# Side-chain changes in a minibinder against a bacterial DUF6881 domain

A tryptophan on a strand marks the binding site of this target, a bacterial DUF6881 domain-containing protein. A methionine and a phenylalanine lie with it, and the surrounding loops carry several acidic residues. The binder is a 94-residue minibinder that meets the site mainly through its second helix.

Target sequence: MMYIQVKWIHSLSSEPVVMYSEIDQSGWEIRKVEVYADGRMGFASSSESKGGSGLSREPLPSIAEIAADPQFEPAEINQIDFERVWSKAHG

Starting binder: MEIDEDIAKILVNKAKEFVERKKNGEIVSSSDKIDLIRLFKKYFSDDEIREILRRLKKKGHSREVLEFMFDYIFGPNEESEENKELEKFLFENQ

Predicted starting complex, target first:
């Protein structure tokens, strides 16, 4: 499992500003947390979806591919960091 | 301007699919939208993407598709004069 954080720089009120993803060895998103500018959070897994969040229907690109566009600031995180955000999103 | 029509058609068809799914009440993942933005910018310069949008407008593609592509690809840099002129062409007096 790989865990990433992506900051997304935009002015779209309908899109998150930070995304956290749990990704399997084949690049598939398994769990996700999305944080909006006002602090609202959404989350998704194979069994649940809340706050308008959903899992990707395609493998995610690599961190290097995401970083090619400066509106995205990706970083690798560890599992502990992801689990904290996942627990926070569930309230 | 020479534009790879096969690649452009593939990416535009994805944009149309996302718009249609949203109309049908389906969730379109932010990850999938981000990947589409990345692919447009990987294969085309900003000038080429502006030309793609102009051609789509002239061919009568839906306002929703044009808005999605314009807002997601150029929204962060809306202060550009080129983007302001394109926005007028795409959306004014239509």
């Amino acid at each position: 499992m790989m865990y990433i954080q992506v900051k997304w720089i935009h002015s779209l009120s309908s899109e998150p500003v930070v995304m956290y993803s749990e990704i399997d060895q084949s690049g598939w998103e398994i769990r996700k947390v999305e944080v909006y500018a006002d602090g609202r959070m959404g989350f998704a897994s194979s069994s649940e979806s809340k706050g308008g969040s959903g899992l990707s229907r395609e493998p995610l690109p690599s961190i290097a591919e995401i970083a090619a566009d400066p509106q995205f600031e990706p970083a690798e995180i560890n599992q502990i960091d992801f689990e904290r955000v996942w627990s926070k999103a569930h309230g | 301007m020479e534009i790879d029509e096969d690649i452009a058609k593939i990416l535009v068809n994805k944009a149309k699919e996302f718009v249609e799914r949203k109309k049908n009440g389906e969730i379109v993942s932010s990850s999938d939208k981000i990947d589409l933005i990345r692919l447009f910018k990987k294969y085309f310069s900003d000038d080429e993407i502006r030309e793609i949008l102009r051609r789509l407008k002239k061919k009568g593609h839906s306002r929703e598709v044009l808005e999605f592509m314009f807002d997601y690809i150029f929204g962060p840099n809306e202060e550009s004069e080129e983007n302001k002129e394109l926005e007028k062409f795409l959306f004014e007096n239509q």

Every structure here is predicted, and every effect comes from a computed assessment of the interface rather than a measurement. Each step makes one change to the best design so far and is compared with that design.

## Step 1: H61V

The binder's H61 sits in a loop and has no lasting contact with the target. What does valine do here?

Result: Computed binding is about the same, and histidine stays. Valine makes no lasting contact either, so the position seems to lie outside the interface.

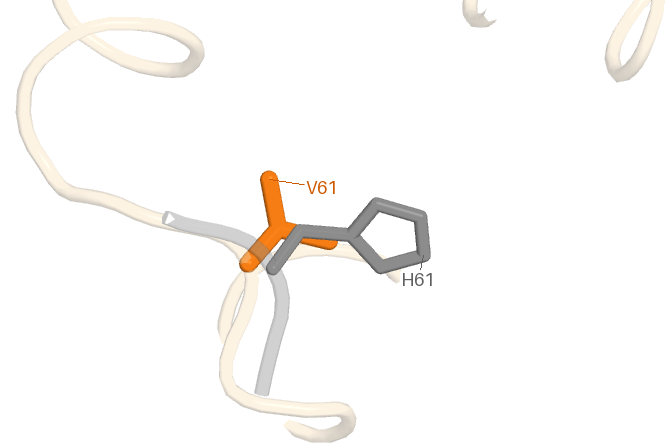
H61V, with no target residue near enough to draw; close-ups show the old side chain in gray, the new one in orange and target residues in blue. Each close-up shows one of several predicted models, with close polar atoms joined by dashes; the text follows the consensus of the predictions, so the two can differ.

## Step 2: I27F

I27, in a binder loop, rests against the target's G52 and S53. How does a larger, aromatic side chain fare?

Result: The change is expected to reduce affinity and is dropped. Phenylalanine lies against the target's S53 and G54. The binder's P76 gains contact with target Q71, but its S31 loses a hydrogen bond to target E29. The ring may be bulky enough to shift the binder.

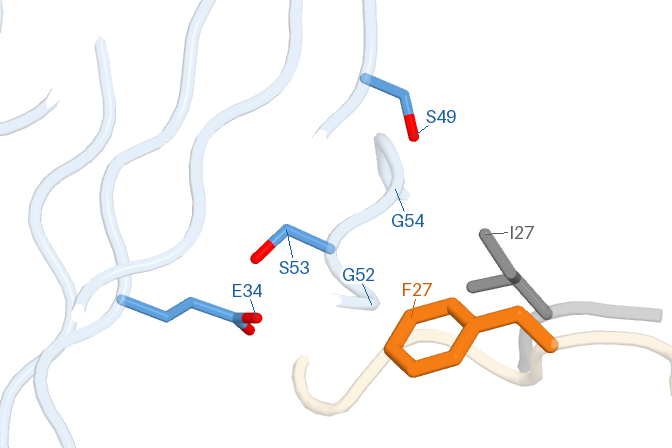
I27F beside target E34, S49, G52, S53 and G54.

## Step 3: R38K

R38, on the binder's second helix, lies against the target's P61 and E65 and forms a salt bridge with E65. What happens with lysine, which is also positive?

Result: Computed binding goes down sharply, so the change is rejected. Lysine only grazes target E65, and the binder's S31, D32 and K41 also lose contacts. Charge alone seems insufficient: lysine lacks the broad, flat end group that probably helps arginine cover this surface.

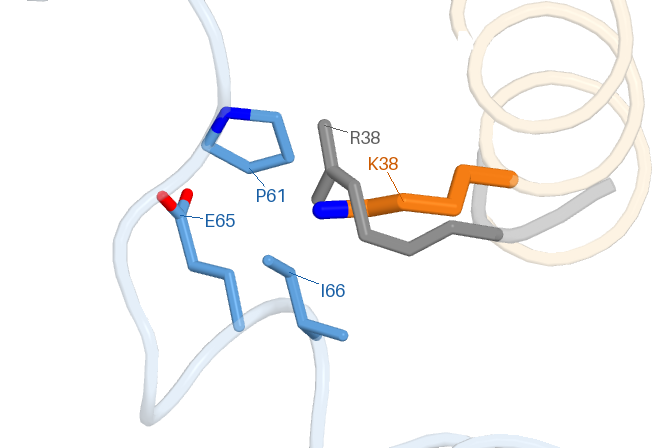
R38K with target P61, E65 and I66.

## Step 4: R38Y

The binder's R38 still touches target P61 and pairs with target E65. What follows if it becomes an uncharged tyrosine?

Result: R38Y is expected to enhance affinity and joins the best design so far. Tyrosine covers both target residues and hydrogen-bonds to E65. The binder's I37 now meets target F72, and the backbone of its Y72 bonds to target Q71. Binder D35 is no longer near the like-charged target E58, though binder D32 loses a hydrogen bond to target S56. Together with the lysine result, this suggests that a flat packing surface matters more here than charge.

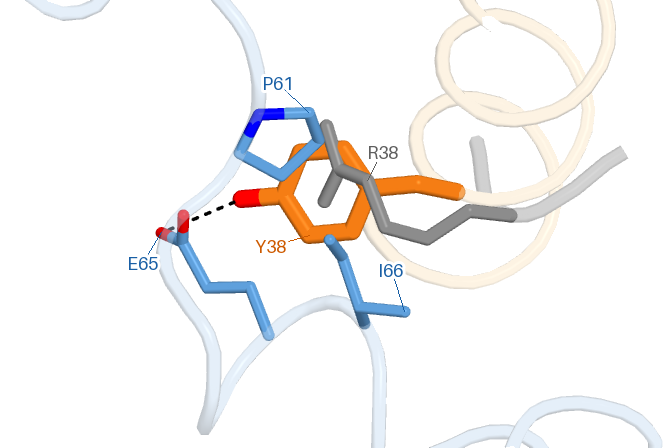
R38Y with target P61, E65 and I66.

## Step 5: K41Y

Further along the second helix, the binder's K41 touches target D69 and forms a salt bridge with it. How does tyrosine compare?

Result: Computed binding goes down, and lysine is retained. Tyrosine hardly reaches D69. It probably gives up the charge pairing without finding a surface for its ring.

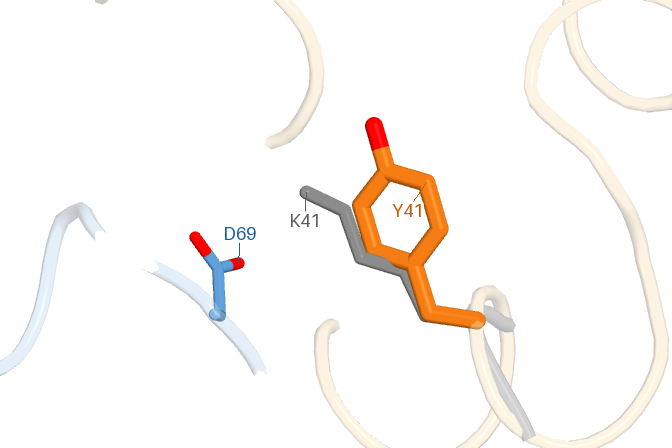
K41Y next to target D69.

## Step 6: I34L

The binder's I34, also on the second helix, nestles against the target's W8, M19 and F72. What does its isomer leucine do?

Result: Computed binding goes up, and I34L is carried forward. Leucine contacts the target's P61, I66 and F72, while binder S29 loses its bond to target K32 and binder D35 leaves target P61. Leucine branches farther from the backbone and favors helices more than isoleucine does, and either property may improve the fit.

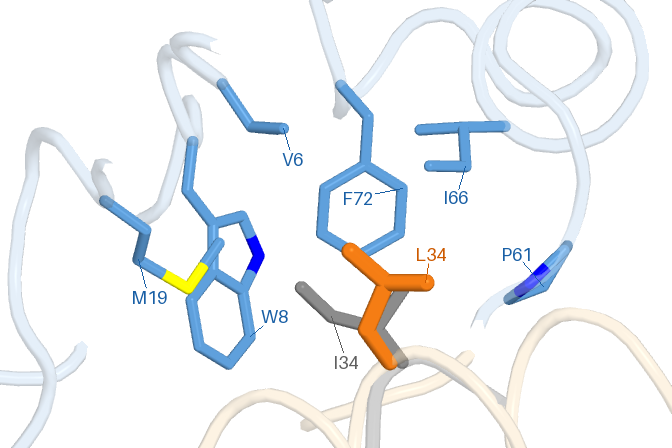
I34L among target V6, W8, M19, P61, I66 and F72.

## Step 7: S29P

S29, in the binder loop just before the second helix, hydrogen-bonds to the backbone of target G54. What is the effect of proline?

Result: Proline is expected to reduce affinity, so serine stays. The ring lies along the target's G54, L55 and S56 but cannot donate a hydrogen bond. The added packing apparently does not make up for that, and a stiffer loop may also play a part.

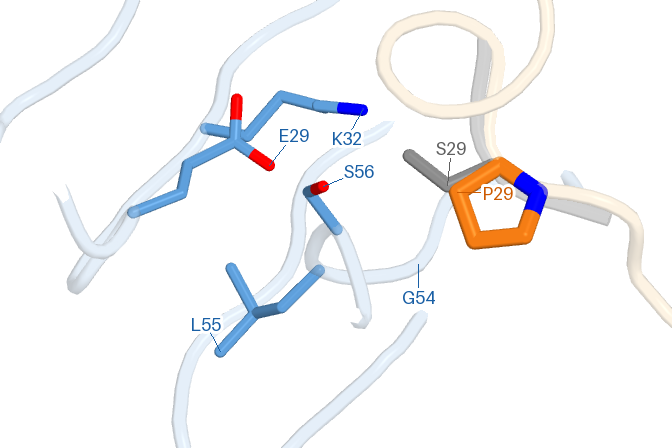
S29P with target E29, K32, G54, L55 and S56.

## Step 8: I37T

On the second helix, the binder's I37 leans on target F72. How does the smaller, polar threonine fare?

Result: A large drop in computed binding rules it out. Threonine only brushes the target's D69, Q71 and F72, although binder D71 gains contact with target L12. The phenylalanine ring probably needs a larger nonpolar partner.

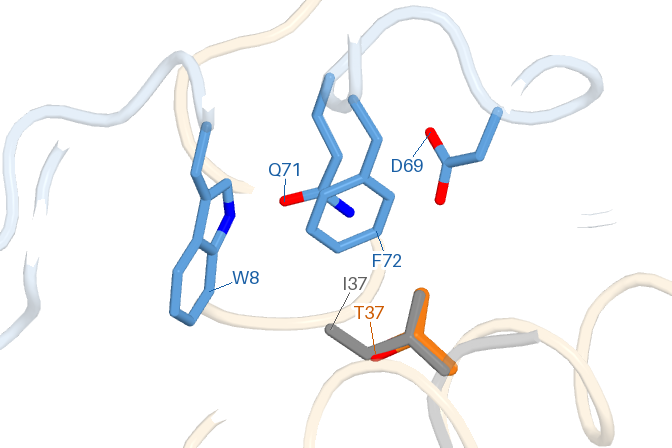
I37T with target W8, D69, Q71 and F72.

## Step 9: Y72K

Y72, on the binder's fourth helix, lies against the target's W8, L12 and E15. It hydrogen-bonds to E15 and, through its backbone, to target Q71. What happens with lysine?

Result: Y72K is expected to reduce affinity greatly and is discarded. Lysine keeps the same neighbors and the backbone bond, and forms a salt bridge with E15; binder I37 also reaches target W8. The contacts alone do not explain the loss, but a flexible chain may cover W8 and L12 less well than a ring.

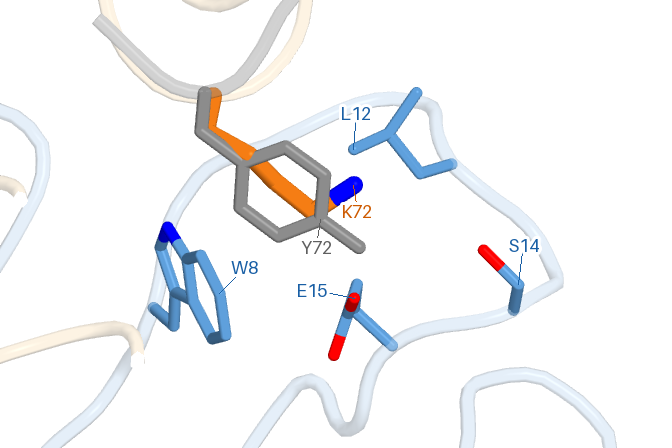
Y72K with target W8, L12, S14 and E15.

## Step 10: I73R

The next binder residue, I73, makes only glancing contact with target Q71. What does arginine do in its place?

Result: Computed binding goes down steeply, and isoleucine remains. Arginine merely skims the target's D69 and Q71, which does little to explain the drop. Isoleucine may help hold the binder's own helices together.

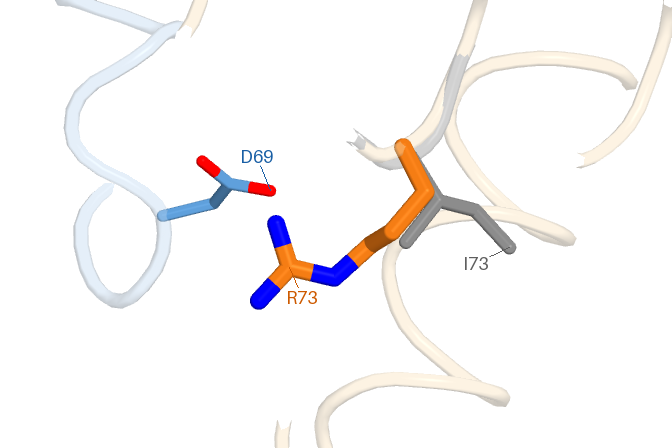
I73R near target D69.

## Step 11: P76Q

P76, in the loop after the binder's fourth helix, rests on target Q71. How does a flexible, polar glutamine compare?

Result: Predicted affinity is essentially unchanged, and proline stays. Glutamine rests on Q71 too, so this contact does not seem to depend on the proline ring.

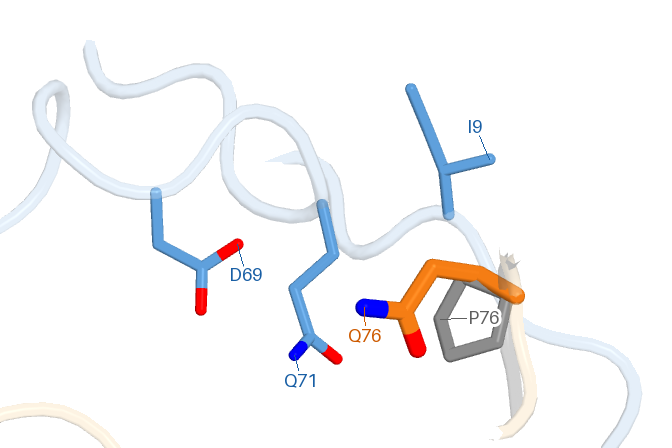
P76Q with target I9, D69 and Q71.

## Step 12: L34Y

The binder's L34 sits against the target's P61, I66 and F72. What follows from putting tyrosine there?

Result: Computed binding goes down by a wide margin, and leucine is kept. Tyrosine contacts the target's M19, I66 and F72, and binder S29 and D32 regain hydrogen bonds to target K32 and S56. Even so, the ring may be too bulky, or its hydroxyl too polar, for this hydrophobic spot.

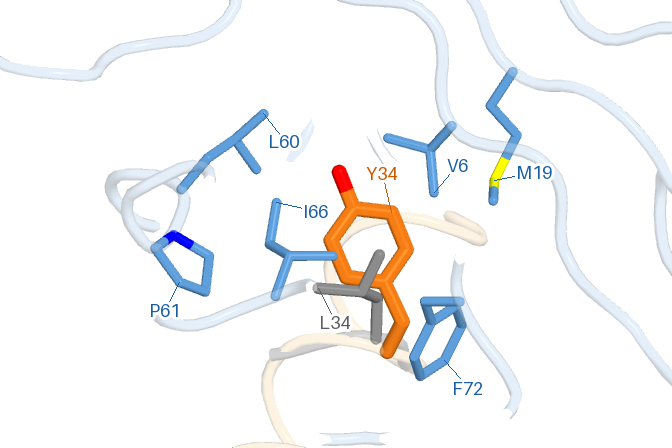
L34Y among target V6, M19, L60, P61, I66 and F72.

## Step 13: I27V

In the best design so far, the binder's loop residue I27 touches target G52. What does the shorter valine do?

Result: Computed binding holds about level, so isoleucine remains. Valine touches G52 as well. The position appears to tolerate a slightly smaller side chain more readily than the larger phenylalanine.

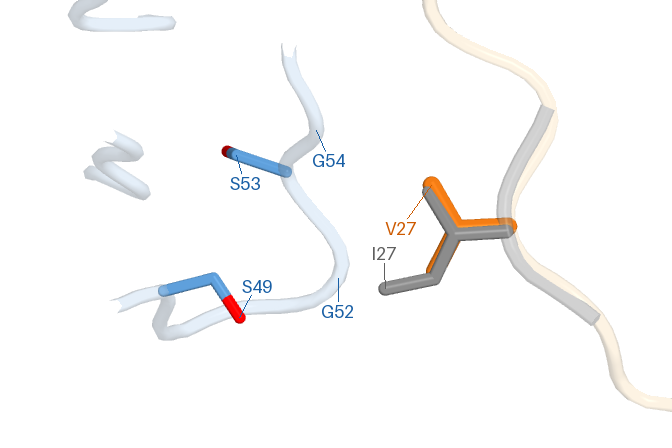
I27V beside target S49, G52, S53 and G54.

## Step 14: K33N

K33, on the binder's second helix, lies against target E15 and forms a salt bridge with it. How does neutral asparagine fare?

Result: The change is expected to leave affinity about where it is and is not adopted. Asparagine hydrogen-bonds to E15, which suggests that a neutral polar partner can stand in for the charge.

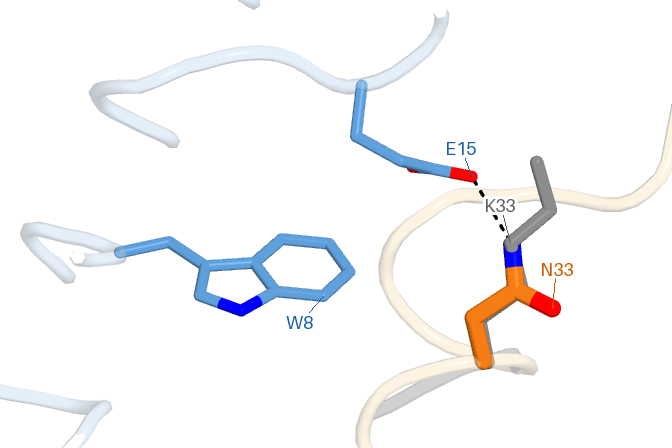
K33N with target W8 and E15.

## Step 15: L34A

The binder's L34 still contacts the target's P61, I66 and F72. What happens when it is shortened to alanine?

Result: Alanine is expected to reduce affinity substantially and is rejected. It reaches only target F72, and binder Y38 loses its contact with target P61. Binder D32 regains its bond to target S56, but binder D35 again comes close to the like-charged target E58. With tyrosine also faring poorly, the position seems to need a medium-sized nonpolar side chain.

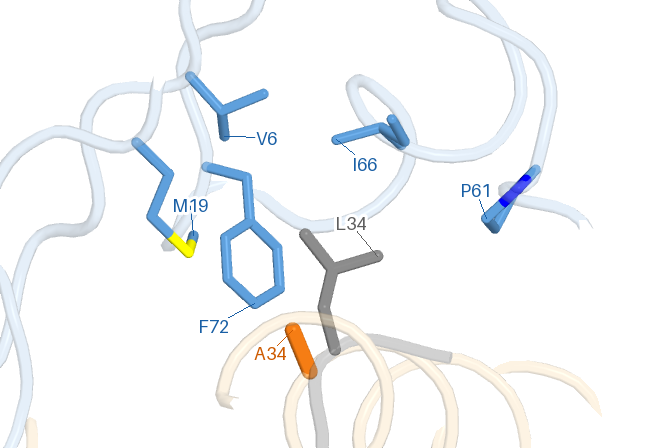
L34A among target V6, M19, P61, I66 and F72.

## Step 16: D32G

D32, early in the binder's second helix, lies against the target's S56 and R57 and hydrogen-bonds to the R57 backbone. What is the effect of glycine?

Result: Computed binding goes down, and the change is dropped. Glycine has only slight contact with target S56. Losing the side chain may cost both contact and helix stability.

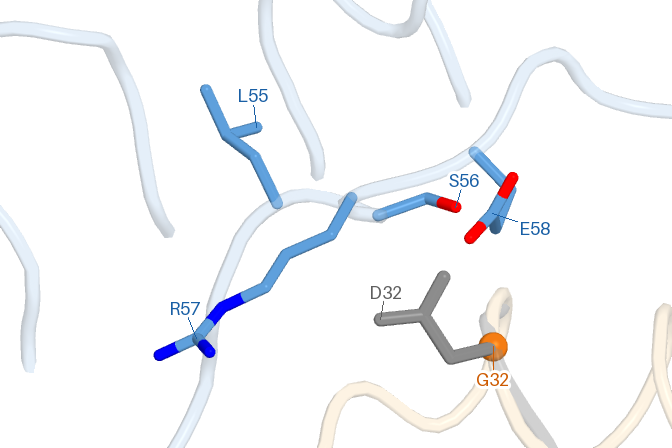
D32G beside target L55, S56, R57 and E58.

## Step 17: S30K

At the start of the second helix, the binder's S30 touches target P16 and hydrogen-bonds to the target's K32 and E34. How does lysine fare?

Result: Computed binding goes down heavily, so serine stays. The prediction cannot place this binder with confidence, which leaves its contacts unknown. A long, charged side chain may simply not fit where serine does.

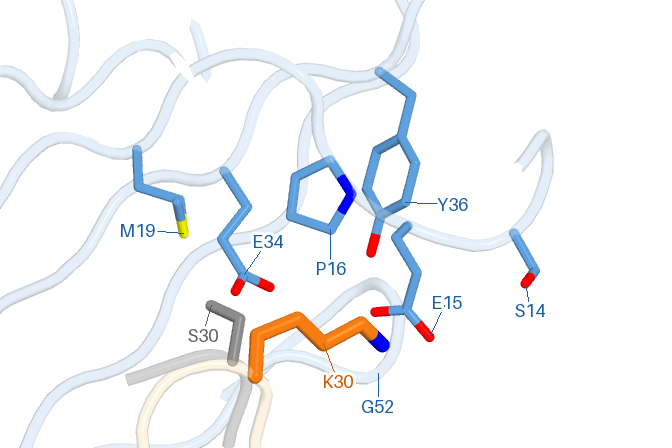
S30K with target S14, E15, P16, M19, E34, Y36 and G52.

## Step 18: D32E

The binder's D32 still lies along target S56 and R57, bonded to the R57 backbone. What does the longer glutamate do?

Result: D32E is expected to enhance affinity and is kept. Glutamate only grazes target R57, while binder L39 gains contact with target E58. The residue's own contacts do not explain the gain. Glutamate favors helices more than aspartate does, and glycine favors them least, so a steadier helix could account for both results at this position.

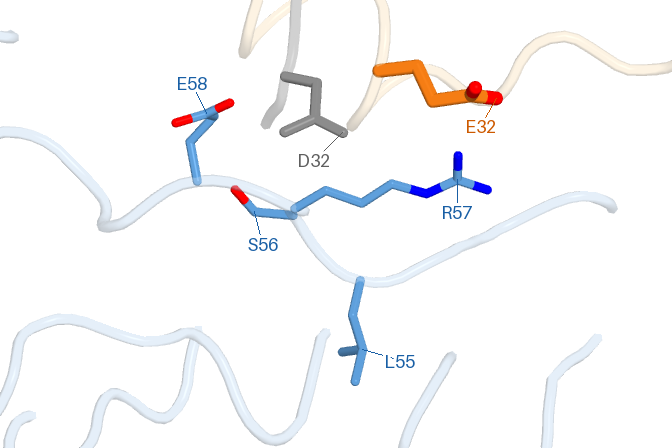
D32E beside target L55, S56, R57 and E58.

## The final design

The best design overall carries R38Y, I34L and D32E, all on the second helix. Its computed binding is far above that of the starting design, and its interface is predicted with confidence.

Final binder: MEIDEDIAKILVNKAKEFVERKKNGEIVSSSEKLDLIYLFKKYFSDDEIREILRRLKKKGHSREVLEFMFDYIFGPNEESEENKELEKFLFENQ

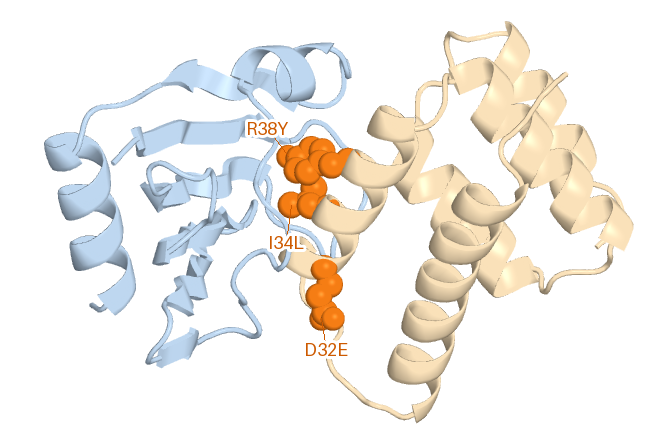
The final complex, with the target in pale blue, the binder in pale orange and the side chains that differ from the start as orange spheres.

## What this target wants from a binder

The predictions favor close nonpolar packing at the center of the site. In the final model, the binder's L34 contacts the target's W8, M19 and F72, its I37 contacts target F72, and its Y38 covers target P61, I66 and F72. Binder position 34 does best with leucine, 37 with a sizable hydrophobic side chain, and 38 with a flat ring. Binder Y72 adds a ring against target W8 and L12 and a hydrogen bond to target E15.

Around this center, the predictions favor small hydrogen-bonding serines at binder positions 29 and 30, glutamate at 32, and lysine at 41 opposite target D69. Isoleucine is preferred to arginine at 73 despite its slight contact. Binder positions 33, 61 and 76 tolerate the alternatives tried, and 27 accepts valine.

In the binder, the predictions argue against extra bulk at 27 and 30, a much larger or smaller residue at 34, and a small polar one at 37. They also disfavor proline at 29, glycine at 32 and tyrosine at 41. Although the site has many acidic residues, lysine at 30, 38 or 72 and arginine at 73 are each expected to reduce affinity greatly, so positive charge appears to be a poor substitute for fit.